The site on the bacterial protein ApaG poses a mixed chemical problem. An exposed β-strand offers backbone groups that need hydrogen-bond partners, while the surfaces on either side combine nonpolar patches with charged side chains. A binder has to accommodate all of these at once.

Target: MQLSNLISVQVNSNFIEQREADNQTLYVFGYHITIVNNSNEPVQLLRRHWLITDSDGNQSEVEGEGVVGLQPTIEANGEFQYSSGSTFKTQVGTMQGKFMMVDATGQPFDVAIEPFLLADSTMIH

Starting minibinder: MSELEKLITKIIEDKILDFLFGEDSDEIAKEFAKDPGVLIFDYLYDPENKTAPVDLINKKGELEITIKI

The two are predicted to dock like this:
């Protein structure tokens, strides 16, 4: 049993708006992230890595320290939530990635973020 | 999510987007948002202080701001 299997990442996404900026159409999506620590030890989120794919097939990578200016410690059997959004040049895209964490002893481990779809809800039909 | 939470989320997101793309955006915001590629914004609402720290990330780097409600 690996500690990473005890860290759950839930993502709920929605379309926010289409916005015109600098002669370009941007599509803005929101997504709310819940990280649940189902283990009996604290874990700390240190970094995140995103692989982002638009519907033209272009891929981008984004990585950074922590989230929302924090490197939160998620207590045993606790959770941490934050909200997010992204702007795309296409009406549909996907995001996937990982959180890079440490356990109570400072040992690093990764938690996968499964691919999720970002799309305008009016396009579902 | 409750109706109140949805309203607060909308207010915060509108303020973030106005910071980046609004008529009155400052030169730092304009430069960050110019040809941004995919831009990510992360935030967490703090109801005690009525603020939301925001992380803005794109191919050019990262910018941190705080939204006041």
């Amino acid at each position: 049993m690996q500690l990473s299997n005890l860290i759950s990442v839930q993502v709920n996404s929605n379309f926010i708006e289409q916005r015109e900026a600098d002669n370009q159409t941007l599509y803005v999506f929101g997504y709310h992230i819940t990280i649940v620590n189902n283990s009996n030890e604290p874990v700390q989120l240190l970094r995140r890595h995103w692989l982002i794919t638009d519907s033209d097939g272009n891929q981008s990578e984004v990585e950074g320290e922590g989230v929302v200016g924090l490197q939160p410690t998620i207590e045993a059997n606790g959770e941490f939530q934050y909200s997010s959004g992204s702007t795309f040049k296409t009406q549909v895209g996907t995001m996937q990635g990982k959180f890079m964490m440490v356990d109570a002893t400072g040992q690093p481990f990764d938690v996968a973020i499964e691919p999720f779809l970002l799309a305008d809800s009016t396009m579902i039909h | 999510m409750s109706e109140l939470e949805k309203l607060i989320t909308k207010i915060i997101e509108d303020k973030i987007l106005d910071f980046l793309f609004g008529e009155d955006s400052d030169e730092i915001a304009k430069e960050f948002a110019k040809d941004p590629g995919v831009l990510i914004f992360d935030y967490l609402y703090d109801p005690e202080n009525k603020t939301a720290p925001v992380d803005l990330i794109n191919k050019k780097g990262e910018l941190e701001i705080t939204i006041k409600i």

All structures and binding outcomes here were computed, and none came from an experiment. Residues belong to the binder unless marked as the target's.

In the starting model, the binder's first strand, L39 to L44, paired with target S83 to T87, and its first helix lay across target I16, E17 and R19. Each variant was built on and compared with the reference, the best design up to that point. Its substitutions were kept only if it improved on that design.

## Variant 1

F21→W/F41→N/D42→S sent computed binding sharply down. N41 kept the backbone hydrogen bond to target G85 but lost the ring's packing against target V28 and S84. S42 still hydrogen-bonded to target S84, yet could not replace the aspartate's salt bridge with target R48. Since W21 retained its neighbours, the strand substitutions were the likelier cause.

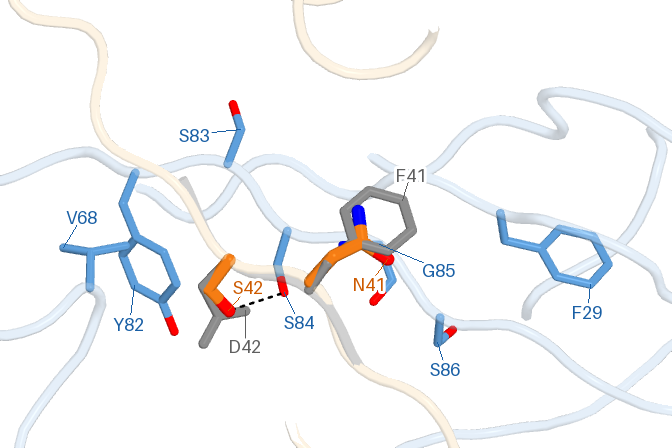
F41→N/D42→S beside target Y82, S84 and G85, with old side chains gray, new ones orange and target residues blue. Throughout, dashed lines are the polar contacts of just the one model drawn; only those that persist from model to model count as bonds in the text.

## Variant 2

T9→I/E13→I was computed to be favorable. On the first helix, T9 had lacked a steady partner, whereas I9 rested on target I16. Position 13 moved from target I16 to R19, and M1 settled against target N14, G30 and H32. The added nonpolar coverage plausibly outweighed the loss of D18's salt bridge to target R19. This became the reference.

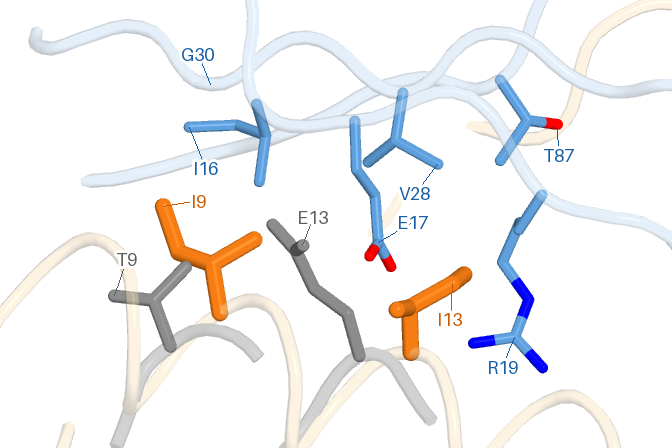
T9→I/E13→I near target I16 and R19, with the old binder laid onto the new pose.

## Variant 3

K6→M/K10→V/D14→E was expected to hurt badly. K10 had lain along target I16 and E17, a suitable place for a long hydrocarbon chain with a positive tip, and the short valine held neither. E14 preserved the salt bridge to target R19, but M1 lost its packing. Poorer seating of the helix's first turns may explain the drop.

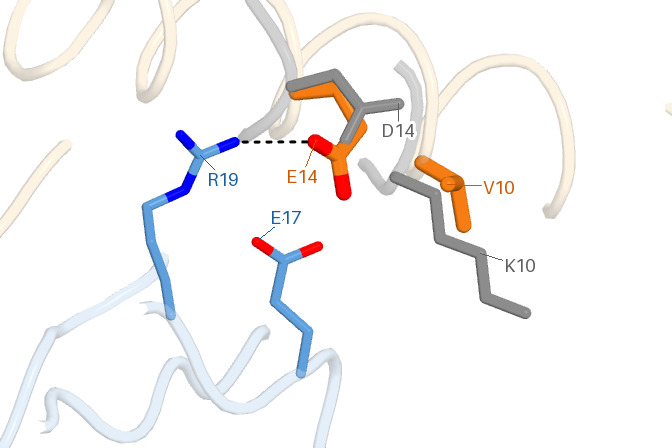
K10→V/D14→E near target E17 and R19, with the old binder superimposed on the new pose.

## Variant 4

With F21→V/F41→L/L44→Q/K59→M, computed binding went far down. V21 no longer reached target D22. L41 maintained the strand's hydrogen bonds but gave up packing against target V28 and S86. Both replacements were still hydrophobic, suggesting that size and shape mattered, although the other substitutions could have contributed.

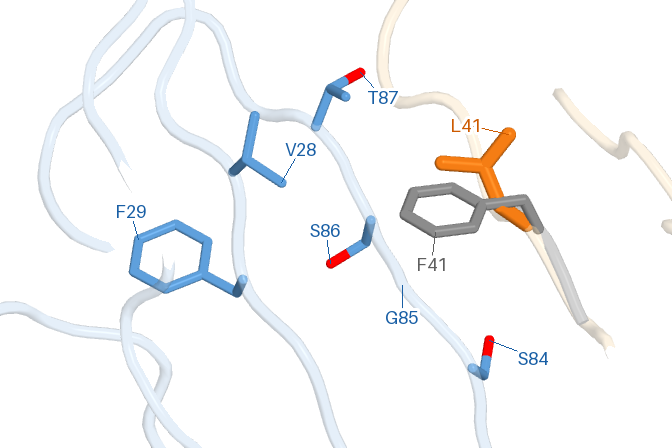
F41→L beside target V28, G85 and S86.

## Variant 5

K6→W/V38→K was computed to be strongly unfavorable, and the binder could not be placed reliably. In the reference, K6 had only grazed target I16, while the loop residue V38 sat against target I52 and F88. A charge on that nonpolar patch could have been costly, as could the bulky tryptophan, but there were no dependable new contacts to judge from.

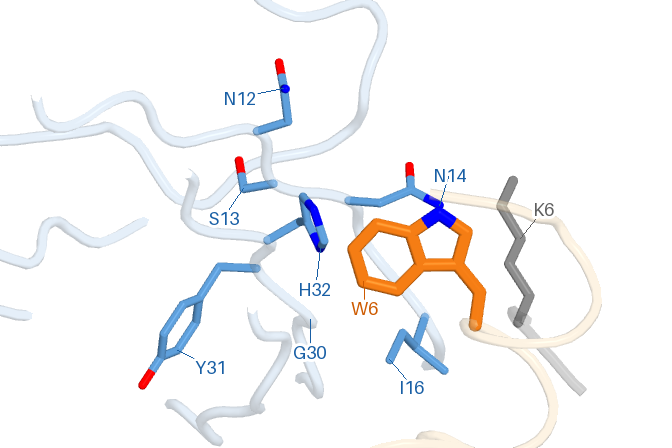
K6→W with target N14, I16 and H32.

## Variant 6

F41→M/L44→E lowered computed binding. Methionine stayed against target G85 and S86 but missed target V28. At the end of the strand, L44 had packed against target V68, which E44 merely brushed. Both changes thinned the nonpolar contact, a plausible reason for the decline.

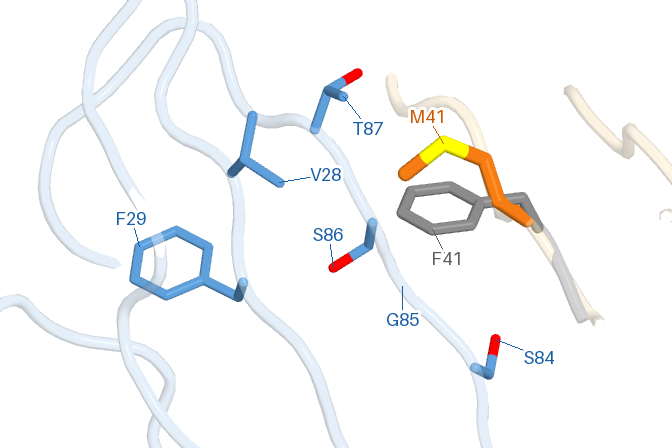
F41→M beside target V28, G85 and S86.

## Variant 7

For V38→A/L39→A/F41→K, computed binding fell steeply, and no trustworthy arrangement of the complex emerged. V38 had covered target I52 and F88, L39 had paired with target T87, and F41 had covered target V28. Trimming two hydrophobic side chains and charging a third probably left the strand pairing poorly supported.

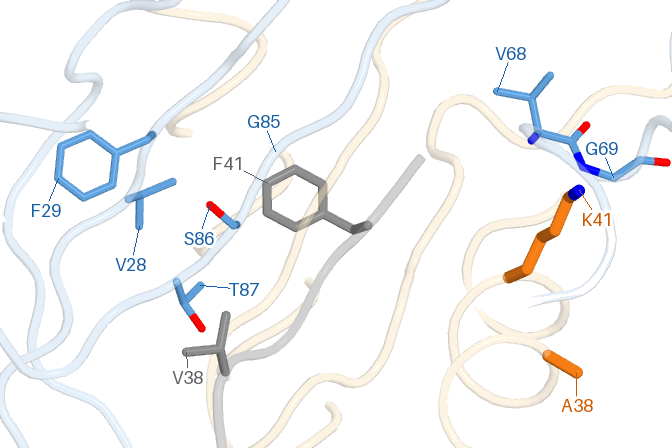
V38→A/F41→K near target V28, G85 and T87, with the variant laid onto the earlier pose.

## Variant 8

E5→Q/F41→Q/E62→L was expected to hurt greatly, and the binder's position was again uncertain. E5 had hydrogen-bonded to target H32 and S83, and E62 to the backbone of target E65, which a leucine side chain cannot do. The ring at position 41 was gone too, so no single cause could be assigned.

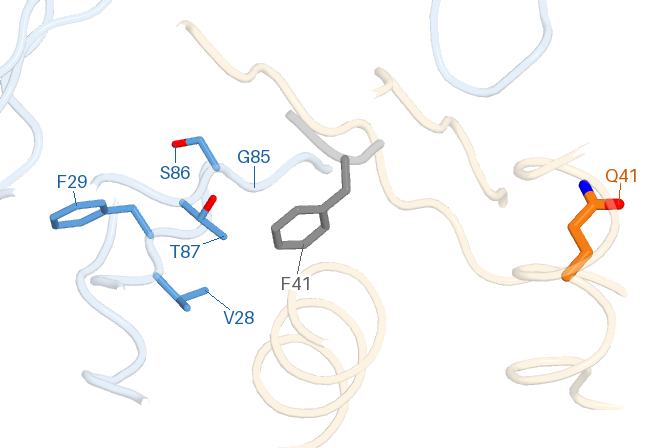
F41→Q near target V28 and G85, with the variant superimposed on the earlier pose.

## Variant 9

With L44→Q/I57→Y/N58→S, computed binding went up. On the second strand, I57 had touched target V62. The longer tyrosine instead packed against target R48 and G64 and hydrogen-bonded to that arginine, offering it both a flat surface and a polar partner. Q44 and S58 kept their predecessors' contacts, so position 57 seemed the likeliest contributor, though L39 also gained packing against target T87. All three substitutions entered the reference.

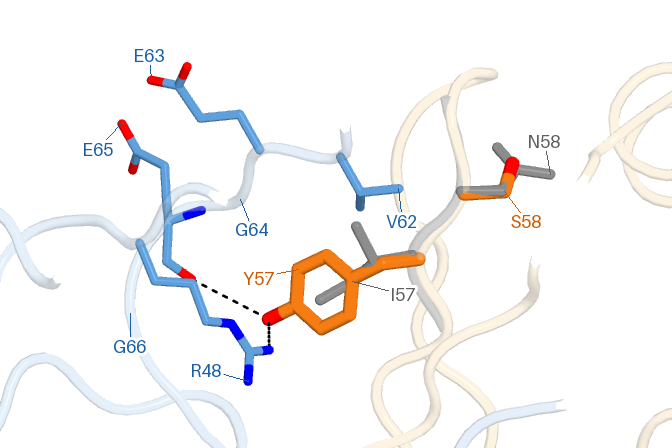
I57→Y/N58→S beside target R48, V62 and G64.

## Variant 10

D14→T/L39→W/F41→Y/Y43→F was computed to be unfavorable. Position 14 exchanged a salt bridge with target R19 for a hydrogen bond to target E17, and W39 lost the leucine's packing against target T87. Y41 added hydrogen bonds to that threonine, while F43 behaved like Y43. The new bonds apparently did not repay the losses.

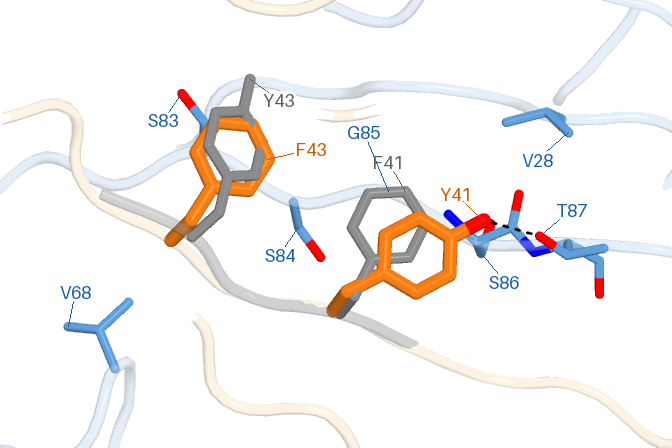
F41→Y/Y43→F along target S83 to T87.

## Variant 11

G22→S/V38→N/D55→Y left computed binding about unchanged. N38 left target I52 and F88 and formed hydrogen bonds with target S60 and T87. Y55 replaced a hydrogen bond to target G69 with packing against target V68 and G69, and D35 gained a salt bridge to target K89. S22 had no steady partner. Gains and losses seemed to cancel, and the reference stood.

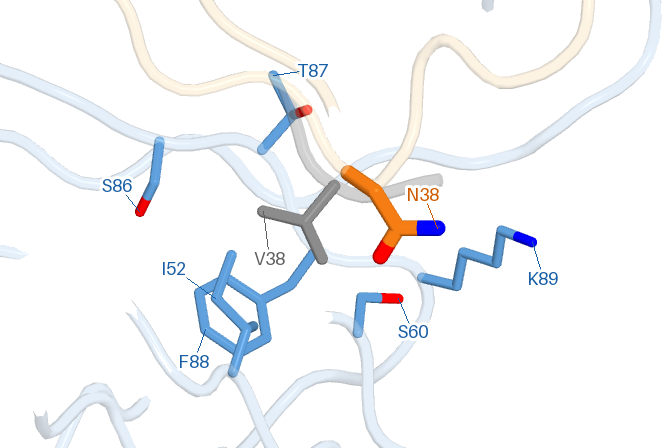
V38→N among target I52, S60, T87 and F88.

## Variant 12

L56→I/K60→N/E64→K was computed to be neutral and was not kept. None of these positions had engaged the target steadily, and afterwards only K64 came within grazing distance, at target G69. That fit their peripheral location.

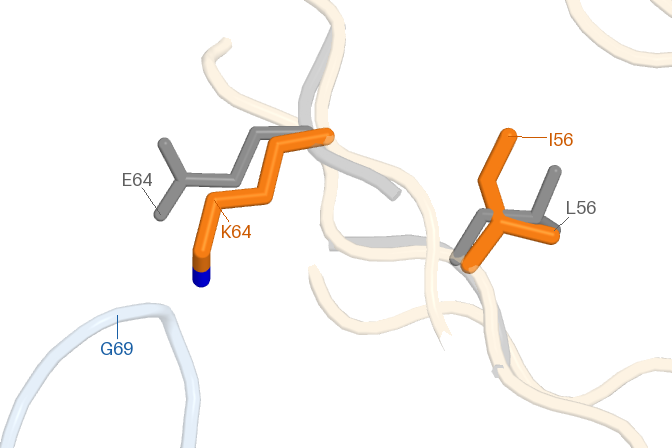
L56→I/E64→K with target G69.

## Variant 13

L17→Y/L39→D/Q44→M drove computed binding far down. Y17 lost the leucine's contact with target R19. D39 kept its backbone pairing with target T87 but stopped packing against it, and neighbouring V38 came away from target I52 and F88. M44 still touched target V68. A carboxylate, which is costly to shield from water, may have unsettled this end of the strand.

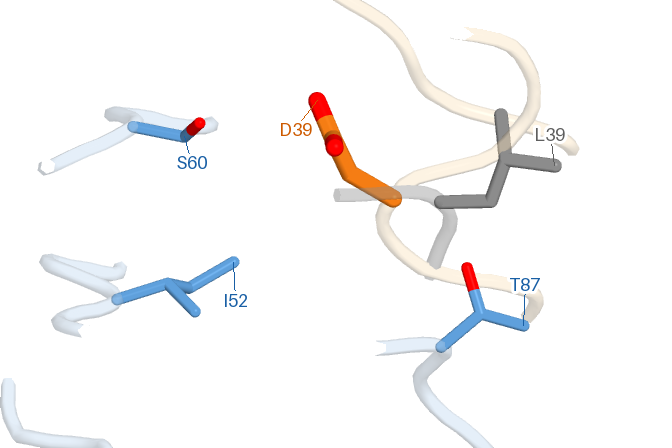
L39→D near target I52, S60 and T87.

## Variant 14

Q44→L/Y57→L was expected neither to help nor to hurt, so the reference remained. Position 44 touched target V68 either way. L57 lacked the tyrosine's hydrogen bond but still packed against target R48, which gained a salt bridge from D55. The hydroxyl therefore looked dispensable, at least when the arginine had another polar partner.

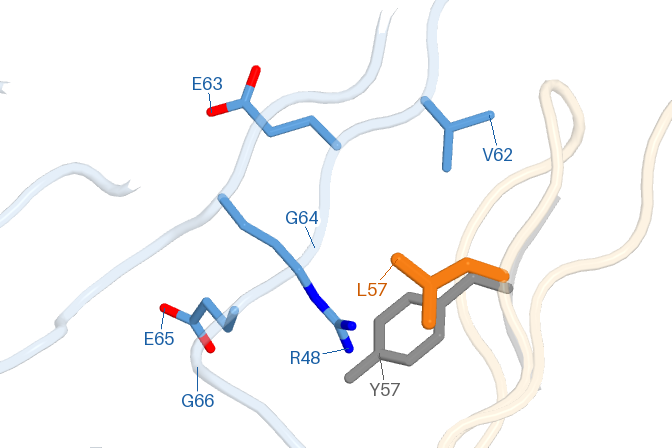
Y57→L beside target R48 and V62.

## Variant 15

I9→W/Y57→E/K59→L was computed to be highly unfavorable. W9 reached beyond target I16 to target G30, S84 and G85, but M1 lost its hold, perhaps crowded out. E57 formed a salt bridge with target R48 in place of the ring's packing, and L59 had no lasting contact. The new interactions may have been worth less than those they displaced.

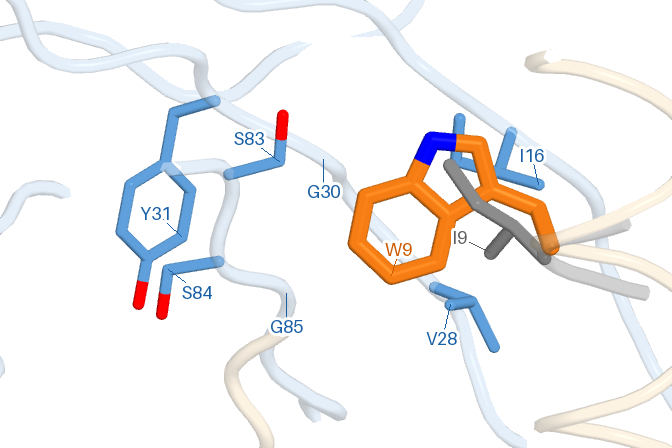
I9→W among target I16, G30, S84 and G85.

## Variant 16

After L17→F/L39→H/S58→G, computed binding went down markedly. F17 extended its reach to target V28 and T87, while H39 ceased packing against that threonine. M1 and E5 also lost interactions with target H32. The larger ring may have shifted the helix, and glycine, though its contact was unchanged, may have loosened the second strand.

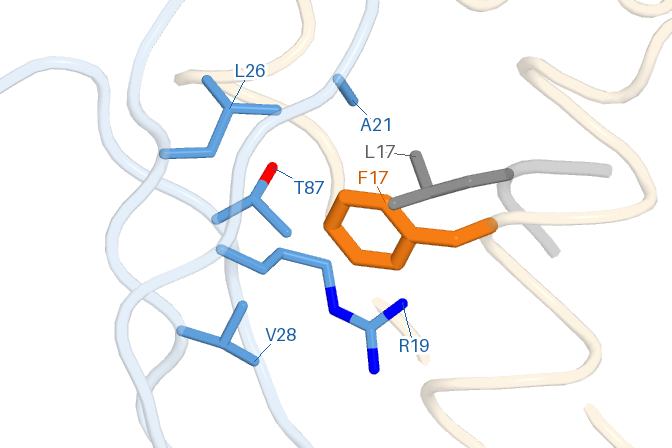
L17→F among target R19, L26, V28 and T87.

## Variant 17

I28→L/V38→N/D55→Y/I67→V was expected to help, and it became the reference. N38 gave up target I52 and F88 while its backbone hydrogen-bonded to target T87, and Y55 lay against target V68 and G69. In the loop, D35 paired with target K89, and P36 met target Q24 and L26.

Variant 11 had shared V38→N/D55→Y without benefit. This one lacked G22→S and added L28 and V67, neither in steady contact with the target. An effect on the binder's own fold was possible, but the contacts did not explain the difference.

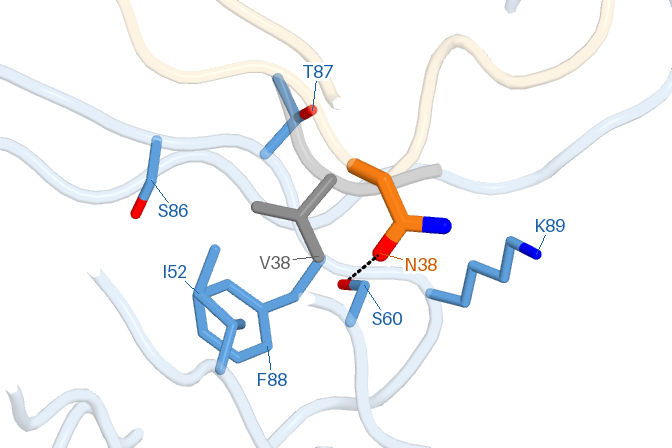
V38→N near target I52, T87, F88 and K89.

## What the predictions favored

Variant 17 was the best design overall, with computed binding far above the start. It carried T9→I/E13→I/I28→L/V38→N/L44→Q/D55→Y/I57→Y/N58→S/I67→V.

Final sequence: MSELEKLIIKIIIDKILDFLFGEDSDELAKEFAKDPGNLIFDYQYDPENKTAPVYLYSKKGELEITVKI

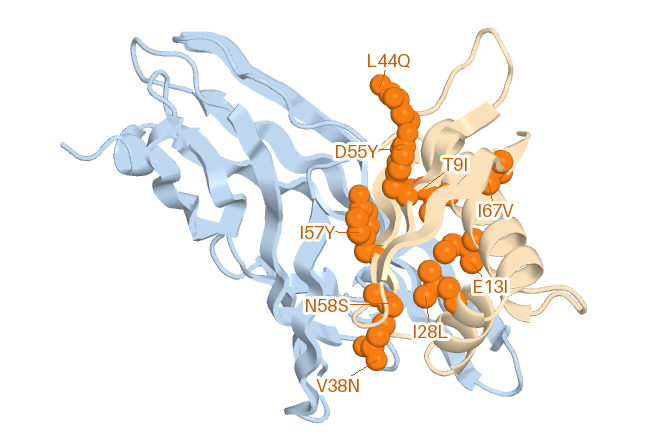
The whole final complex, with the target pale blue, the binder pale orange and side chains that differ from the start as orange spheres.

Since substitutions always came in groups, the preferences at individual positions are inferences. The predictions favored a paired strand at the centre, with L39, F41 and Y43 bonded through their backbones to target T87, G85 and S83. Leucine at 39 and phenylalanine at 41 looked especially well suited, as every variant replacing either fared worse. I40, never varied, covered target W50, I52, V62 and M95, and D42 supplied a negative charge for target R48.

On the helix, the favored pattern was medium-sized aliphatic residues at 9, 13 and 17 over target I16, R19, A21 and V28, flanked by K10 beside target E17 and D14 paired with target R19. On the second strand, position 57 did best with a side chain that packed against target R48, either tyrosine or leucine. Position 44 accepted leucine or glutamine, and N38 with Y55 suited the final design.

The predictions argued against new charges at 38, 39, 41 or 57, against smaller side chains at 41, and against bulky aromatics at 9 or 17. Overall, they favored preserving the packing around the paired strand and extending the interface without dislodging the helix.